# Substitutions in a minibinder against tubulin polymerization promoting protein family member 2

An aspartate on a surface helix is the most distinctive residue of this site, because the starting binder meets it with charged, polar and aromatic side chains alike. An isoleucine lies next to it, and lysines and an arginine run from the end of the helix into the following loop. The target is tubulin polymerization promoting protein family member 2 from jawed vertebrates (Gnathostomata), and the sequence shown may be one domain of it.

Target sequence: MASEAEKTFQRFAVFGESSSSGTEMNNKNFSKLCKDCGIMDGKTVTSTDVDIVFSKVKAKNARTITFSEFQEAMKELGQKRFKGKSPNEALENVFKLMEGKDPATTGVTVSDVLHLSFTPLNPYCSSLPSHPRLTVE

The binder is a 70-residue miniprotein that faces the site with two helices.

Starting design: PEPLVYYIKTDMQDMIFDFVNYQVERIVRYAGPGSLSKEQIEEIKESMLYPLFGEAKKIIDEIRDIINNQ

Backbone model:
Amino acid sequence: MASEAEKTFQRFAVFGESSSSGTEMNNKNFSKLCKDCGIMDGKTVTSTDVDIVFSKVKAKNARTITFSEFQEAMKELGQKRFKGKSPNEALENVFKLMEGKDPATTGVTVSDVLHLSFTPLNPYCSSLPSHPRLTVE
Amino acid sequence: PEPLVYYIKTDMQDMIFDFVNYQVERIVRYAGPGSLSKEQIEEIKESMLYPLFGEAKKIIDEIRDIINNQ
Repeated sequence: MASEAEKTFQRFAVFGESSSSGTEMNNKNFSKLCKDCGIMDGKTVTSTDVDIVFSKVKAKNARTITFSEFQEAMKELGQKRFKGKSPNEALENVFKLMEGKDPATTGVTVSDVLHLSFTPLNPYCSSLPSHPRLTVE
Repeated sequence: PEPLVYYIKTDMQDMIFDFVNYQVERIVRYAGPGSLSKEQIEEIKESMLYPLFGEAKKIIDEIRDIINNQ
């Protein structure tokens, strides 16, 4: 049974990724989760902090992280965000920030929209701007 | 060109981490086993990672600007 944090992880992991099963998350969606959930505040936790931690916890040559690796990342980011907390206390605070959060559609790039799929099980179906004359390759 | 820029960025980040880990390993070997604490080793690693990731971001932003202005 997935925790609330794991459910949020899965929602972000599949955002804009038609081939994703939700078990692994790329750097783009990891950064988006940190931004949309308020973990990245631009002062105590910056985009550089997020990028470093992602690179730190991921497997070598991988471009994605698992939920287990995500938890390790959030312990480190959480300690920066909530100073003076133990790793587990920081993680709990981060998980509270994540509860009930969905990926924001504002700030979505054209690349992100092109990766979204329209399936019965995708809660984030959106209208994709169509460019039929621009599909020549 | 955002997909290509994204791949370049992630490749640069992986290369930076490999370089930093290699340099940290050299520093630890020079200092001798057990002469640096885990906290000291992490501090040294971060002192290289933060400037290098910052420079990589600047380079990626410049590349993006060049492509978008051409």

All structures and effects described here come from computation, and none is measured in an experiment. Each design is made from the baseline, the highest-ranking sequence up to that point, and compared with it. Substitutions always refer to the binder.

At the start, Lys9 and Gln13 of binder helix 1 engage that aspartate, Asp51, while binder Asp11 and Asp14 pair with target Arg63 and Lys58, respectively. Helix 2 sets Leu49, Tyr50 and Phe53 around target Ile52.

## Design 1: Y6L/D11P

Y6L/D11P is predicted to diminish binding severely. In the baseline, binder Tyr6 hydrogen-bonds to the backbone of target Asn27 and rests against Lys28, while binder Asp11 forms a salt bridge with target Arg63. The variant cannot be placed reliably on the target. Leucine lacks the tyrosine hydroxyl, and proline removes a charge and probably distorts helix 1, so either substitution could be responsible.

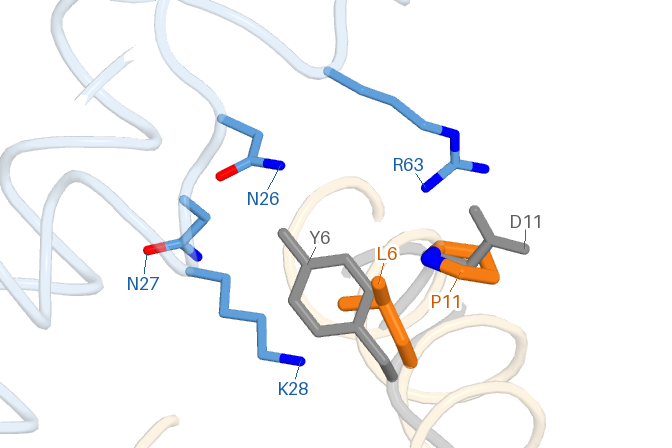
Y6L/D11P laid onto the baseline pose near target Asn26, Asn27, Lys28 and Arg63, with old side chains in gray, new ones in orange and target residues in blue. Dashes in these pictures mark polar contacts in a single prediction; the text goes by what most predictions agree on, which may be fewer bonds.

## Design 2: P3K/D11Q/F53I

P3K/D11Q/F53I ranks far lower than the baseline, and its position on the target is uncertain. Binder Pro3 has no stable contact to lose. Glutamine at position 11, however, cannot form the salt bridge with target Arg63, and isoleucine replaces the Phe53 ring that lies across target Asp51, Ile52 and Ser55. These two changes are the likelier causes, though their effects cannot be separated.

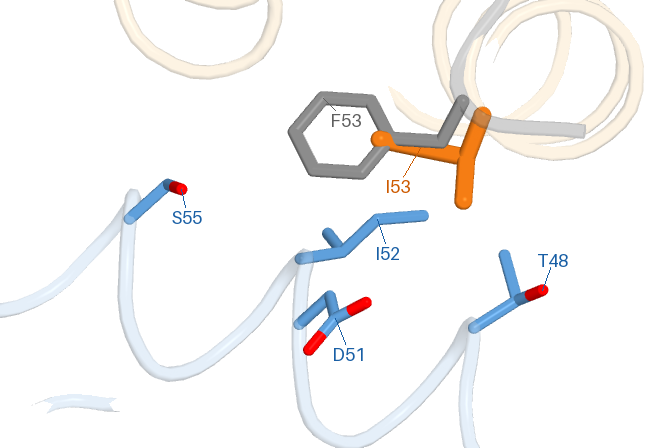
F53I superimposed on the baseline pose, with target Thr48, Asp51, Ile52 and Ser55.

## Design 3: Y7D

Y7D is predicted to boost binding. Tyr7, in binder helix 1, only grazes target Arg63, whereas Asp7 forms a salt bridge with it. A small acidic side chain appears to suit this basic loop better than a bulky ring that finds little to lean on. The design becomes the baseline.

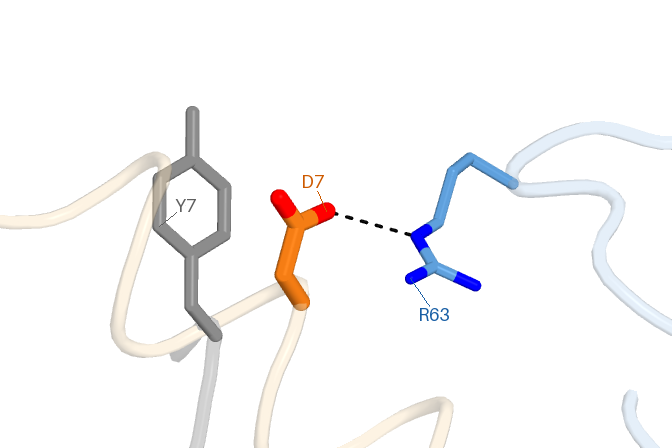
Y7D beside target Arg63.

## Design 4: F17L/L49P

F17L/L49P is expected to hurt binding and is not retained. Both positions keep their partners: Leu17 in helix 1 lies against target Ser55 and Lys56, and Pro49 in helix 2 against target Ile52. Binder Glu46 gains a salt bridge with target Lys56 but also approaches the like-charged Glu76. The contacts offer no clear explanation, although helix strain from proline and the smaller surface of leucine are both plausible.

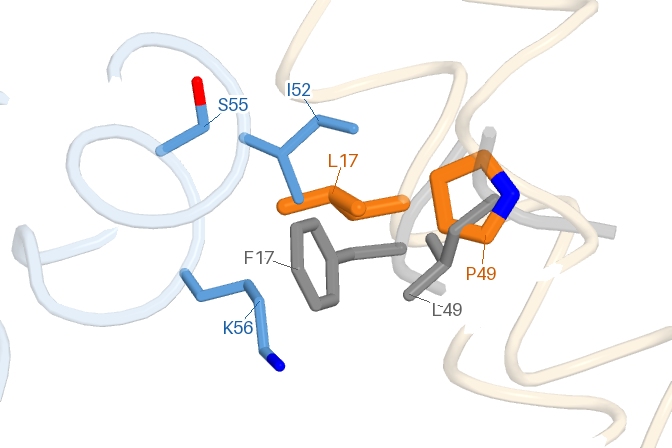
F17L/L49P with target Ile52, Ser55 and Lys56.

## Design 5: T10M/K45R

T10M/K45R ranks higher, and both substitutions are carried forward. In helix 1, Thr10 touches only target Arg63, while the longer Met10 also reaches target Asn27 and Phe54. Position 45 in helix 2 makes no lasting contact as either lysine or arginine. This points to methionine filling space between the target's helices and loop, though this design alone does not isolate it.

Elsewhere, binder Gln13 trades a hydrogen bond to target Ser55 for packing against Asp51. Binder Asp18 loses its salt bridge with target Lys60, and binder Glu46 moves near target Glu76.

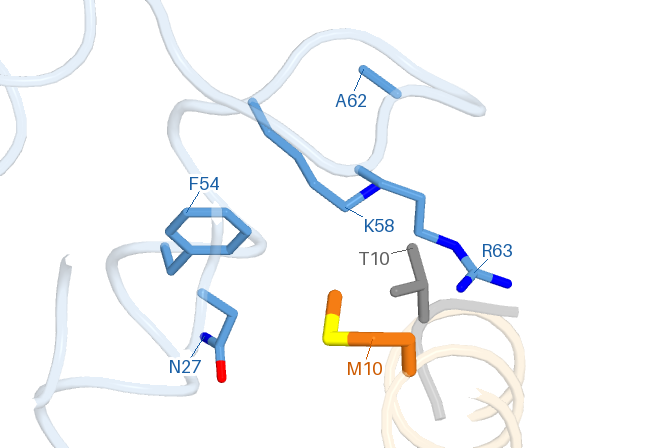
T10M among target Asn27, Phe54, Lys58, Ala62 and Arg63.

## Design 6: K9S

K9S is predicted to diminish binding sharply. Lys9 in helix 1 forms a salt bridge with target Asp51 and a hydrogen bond with Asn27, and Ser9 holds neither. The binder shifts, so that its Tyr6 leaves target Lys28 and its Asp18 regains target Lys60. Serine is presumably unable to replace the reach and positive charge that let lysine link two parts of the site. Lys9 stays.

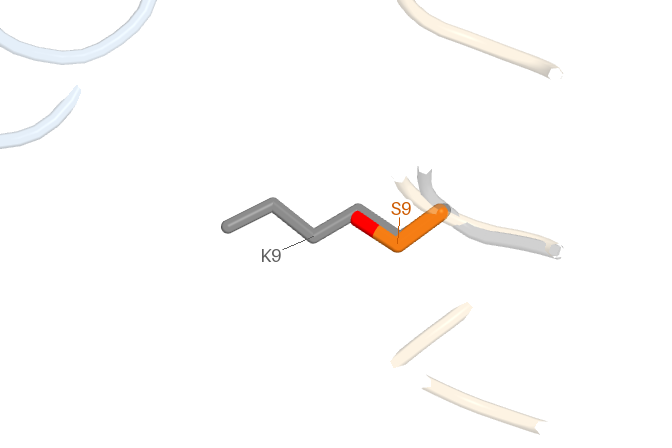
K9S with the earlier binder laid onto the new pose and no target residue near enough to draw.

## Design 7: F17M

F17M is expected to help binding and enters the baseline. Met17 lies against target Ser55 and Lys56, just as Phe17 does. Binder Glu46 gains a salt bridge with target Lys56, while binder Tyr6 loses its packing against target Lys28. A flexible, unbranched side chain may fit this part of the helix better than a rigid ring and leave Lys56 freer to pair.

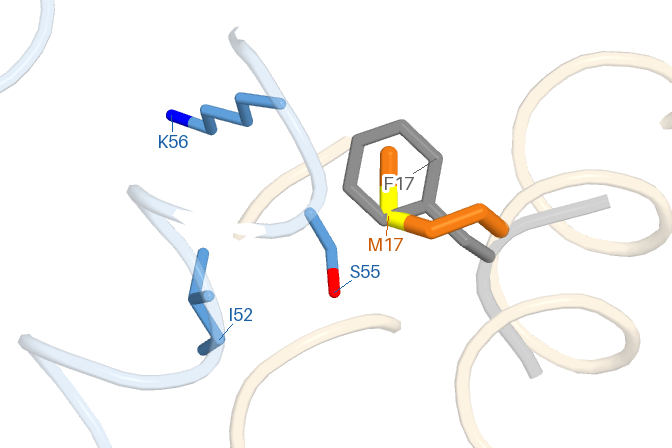
F17M with target Ile52, Ser55 and Lys56.

## Design 8: Y6F/L49Y/F53I

With Y6F/L49Y/F53I, the design ranks far lower. Binder Phe6 rests on target Asn27 and Lys28 but lacks the hydrogen bond that Tyr6 makes to the Asn27 backbone. Binder Tyr49 meets target Ile52, as leucine does. Binder Ile53 keeps target Ile52 and picks up Thr48, but gives up Asp51 and Ser55, and binder Gln13 loses its hydrogen bond to Asp51.

New contacts form from binder Tyr50 to target Lys80 and from binder Lys57 to target Ser47 and Thr48, evidently without compensating. Disruption around Asp51 is a plausible cause, but no single substitution can be blamed.

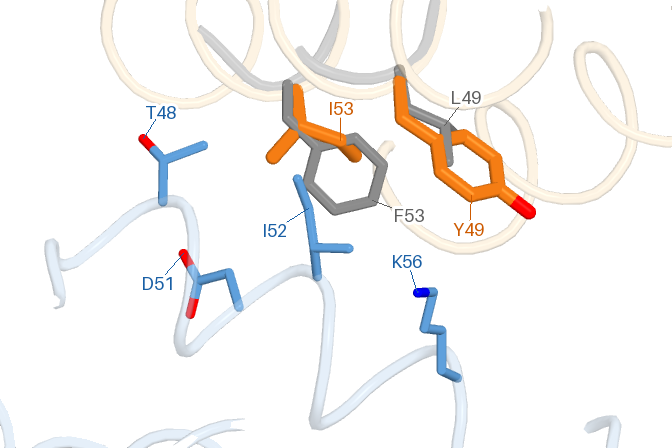
F53I and L49Y with target Thr48, Asp51, Ile52 and Lys56, the earlier binder overlaid on the new pose.

## Design 9: D14R/M17D/Y50N

D14R/M17D/Y50N is expected to hurt binding greatly, and no dependable arrangement of the complex emerges. In the baseline, binder Asp14 pairs with target Lys58 and Arg63, which an arginine would probably repel. M17D puts a charge where a nonpolar chain covers target Ser55 and Lys56. Y50N removes a ring that lies over target Thr48, Asp49 and Ile52 and hydrogen-bonds to Asp49. The share of each substitution is unresolved.

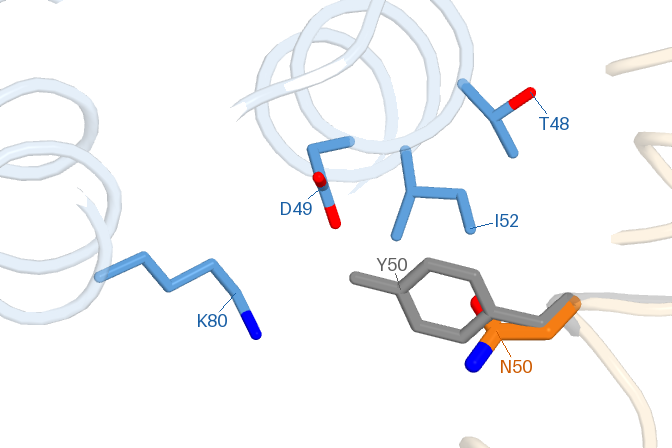
Y50N placed on the baseline pose, with target Thr48, Asp49, Ile52 and Lys80.

## Design 10: F53L

F53L is predicted to diminish binding by a large margin. Phe53 in helix 2 spans target Asp51, Ile52 and Ser55, whereas Leu53 reaches only Ile52. Binder Gln13 again loses its hydrogen bond to Asp51. Hydrophobic character alone therefore seems insufficient here: the broad ring probably covers the target helix and supports the neighboring polar contact. This reading also fits both designs containing F53I.

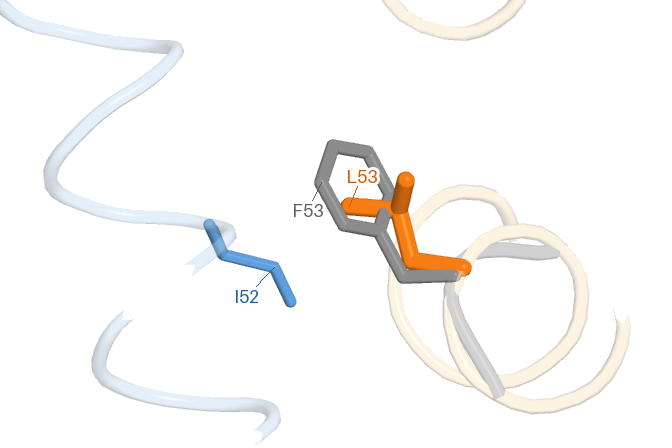
F53L beside target Ile52, with the earlier binder superimposed on the new pose.

## Design 11: E46D/K57M/I67L

E46D/K57M/I67L ranks higher, and all three helix 2 substitutions join the baseline. Like Glu46, binder Asp46 pairs with target Lys56 while sitting near the like-charged Glu76. Binder Lys57 brushes target Ser47, and Met57 instead brushes target Asp51. Position 67 has no persistent contact with either side chain. These nearly unchanged contacts do not explain the gain or show which substitution provides it.

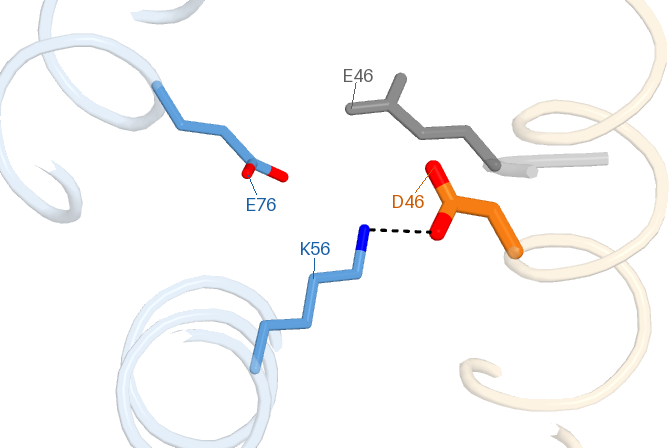
E46D with target Lys56 and Glu76.

## Design 12: E2Y

E2Y leaves predicted binding about the same. At the beginning of binder helix 1, neither glutamate nor tyrosine engages the target steadily, which probably explains the tolerance. Binder Tyr6 loses its packing against target Asn27 at no evident cost. The baseline keeps Glu2.

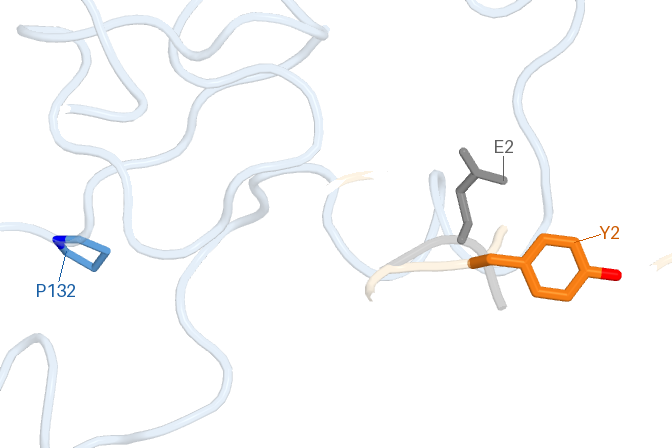
E2Y with target Pro132.

## Design 13: R45K

R45K ranks about level with the baseline, which retains arginine. Binder Arg45 skims target Lys56, and Lys45 has no stable partner. Because this reverses half of T10M/K45R without a penalty, albeit in a later background, it supports Met10 as the source of that earlier gain.

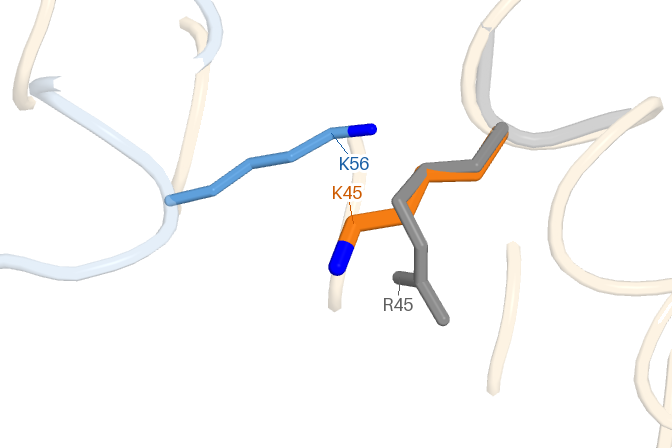
R45K near target Lys56.

## Design 14: D14E

D14E is expected neither to help nor to hurt binding. Binder Glu14 preserves the salt bridge with target Lys58 and adds a hydrogen bond to the backbone of Asn61, and binder Asp46 is no longer close to target Glu76. The loop appears to accept either acid, but these apparently favorable changes bring no clear benefit, and Asp14 remains.

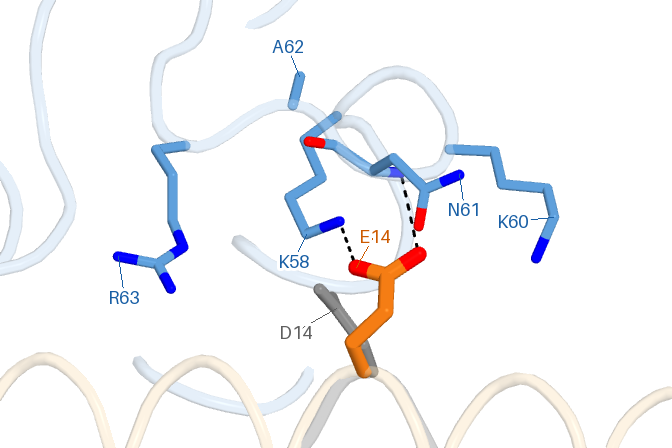
D14E alongside target Lys58, Lys60, Asn61, Ala62 and Arg63.

## Design 15: D14G

D14G has no appreciable effect on predicted binding and is not adopted. Glycine removes the salt bridge from binder position 14 to target Lys58 and supplies nothing in its place. That pair seems to contribute little in this baseline, perhaps because water competes effectively for charges at the edge of an interface.

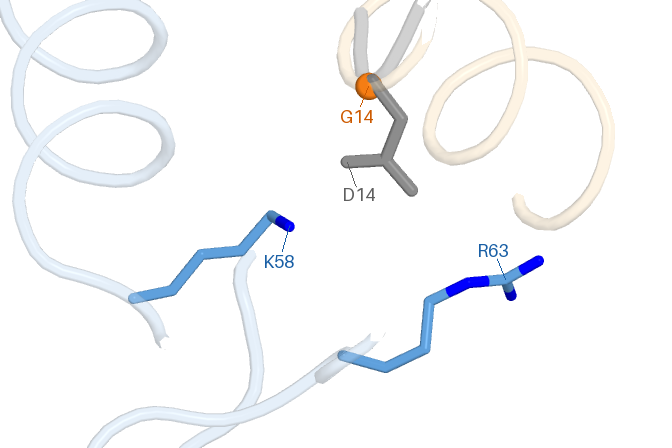
D14G with target Lys58 and Arg63.

## Design 16: D18E

D18E ranks about the same as the baseline. Asp18 in helix 1 scarcely reaches target Lys60, while the longer Glu18 forms a salt bridge with it. Adding a charge pair with a loop lysine thus appears to matter as little as removing one does at position 14. The baseline is unchanged.

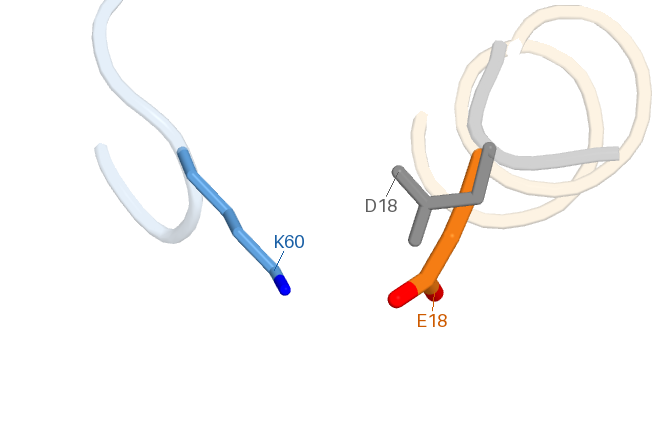
D18E beside target Lys60.

## Design 17: D7G/K9L/R45E

D7G/K9L/R45E is predicted to diminish binding. Binder Asp7 makes only a glancing contact with target Arg63 in this baseline, and Gly7 loses it. Position 45 remains at the fringe of target Lys56. Binder Leu9 forfeits the bonds that lysine makes to target Asn27 and Asp51.

Nearby, binder Met10 leaves target Phe54, binder Gln13 loses its hydrogen bond to Asp51, and binder Tyr6 moves its packing from target Asn27 to Lys28, also bonding to the Lys28 backbone. Loss of Lys9 is the likeliest cause given K9S, although the drop here is smaller and K9L is not tested alone.

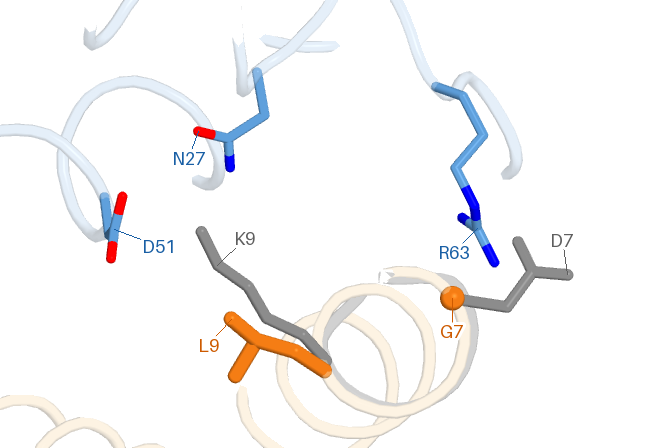
K9L and D7G with target Asn27, Asp51 and Arg63.

## Design 18: R45E

R45E alone leaves the ranking essentially unchanged and is not carried forward. Binder Glu45 forms a salt bridge with target Lys56, which arginine only skims, but binder Glu42 loses its own bridge to that lysine. Binder Asp46 also moves away from target Glu76. One acid apparently replaces another, which suggests that the decline in design 17 comes from its helix 1 substitutions.

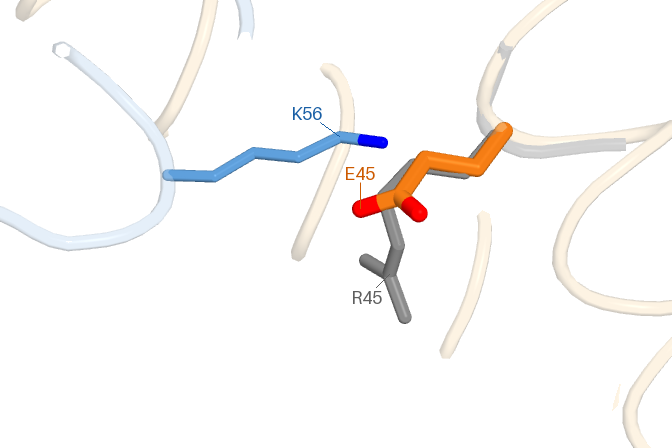
R45E with target Lys56.

## Final design: Y7D/T10M/F17M/K45R/E46D/K57M/I67L

The overall best is design 11. It ranks far higher than the starting design, and its interface is predicted with confidence.

Final sequence: PEPLVYDIKMDMQDMIMDFVNYQVERIVRYAGPGSLSKEQIEEIRDSMLYPLFGEAMKIIDEIRDILNNQ

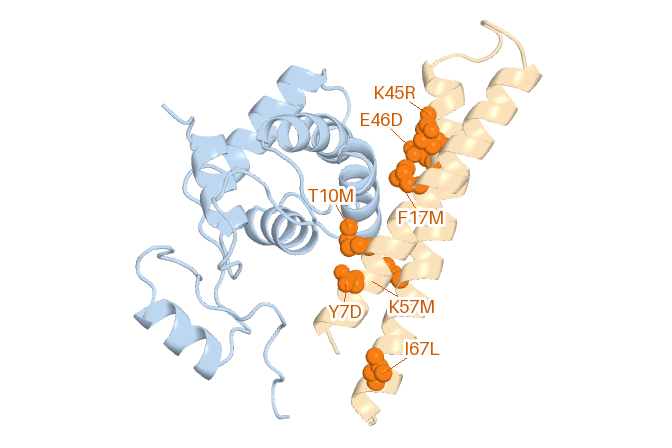
The whole final complex, with the target in pale blue, the binder in pale orange and side chains that differ from the start as orange spheres.

## What the target wants from a binder

The predictions favor an interface built around target Asp51 and Ile52. The clearest needs are lysine at binder position 9, linking target Asp51 and Asn27, and phenylalanine at position 53, covering target Asp51, Ile52 and Ser55. Binder Gln13 adds a hydrogen bond to Asp51 that several lower-ranking designs lose. Flexible nonpolar side chains are favored alongside this core: methionine at position 17 against target Ser55 and Lys56, and probably methionine at position 10 against target Asn27, Phe54 and Arg63.

The best design also keeps binder Tyr6 bonded to target Asn27, binder Asp11 paired with target Arg63, and binder Leu49 and Tyr50 against target Ile52. Every design that replaces one of these ranks lower, but each carries other substitutions too, so their individual weights are uncertain.

Toward the target's basic residues, the predictions favor aspartate over tyrosine at binder position 7, whereas single salt bridges gained or lost at positions 14, 18 and 45 make little difference. E46D/K57M/I67L is supported only as a set. The predictions argue against replacing Lys9 with a shorter, uncharged residue or Phe53 with an aliphatic one. With less certainty, they also disfavor proline within either binder helix and small polar residues at the packing positions 17 and 50.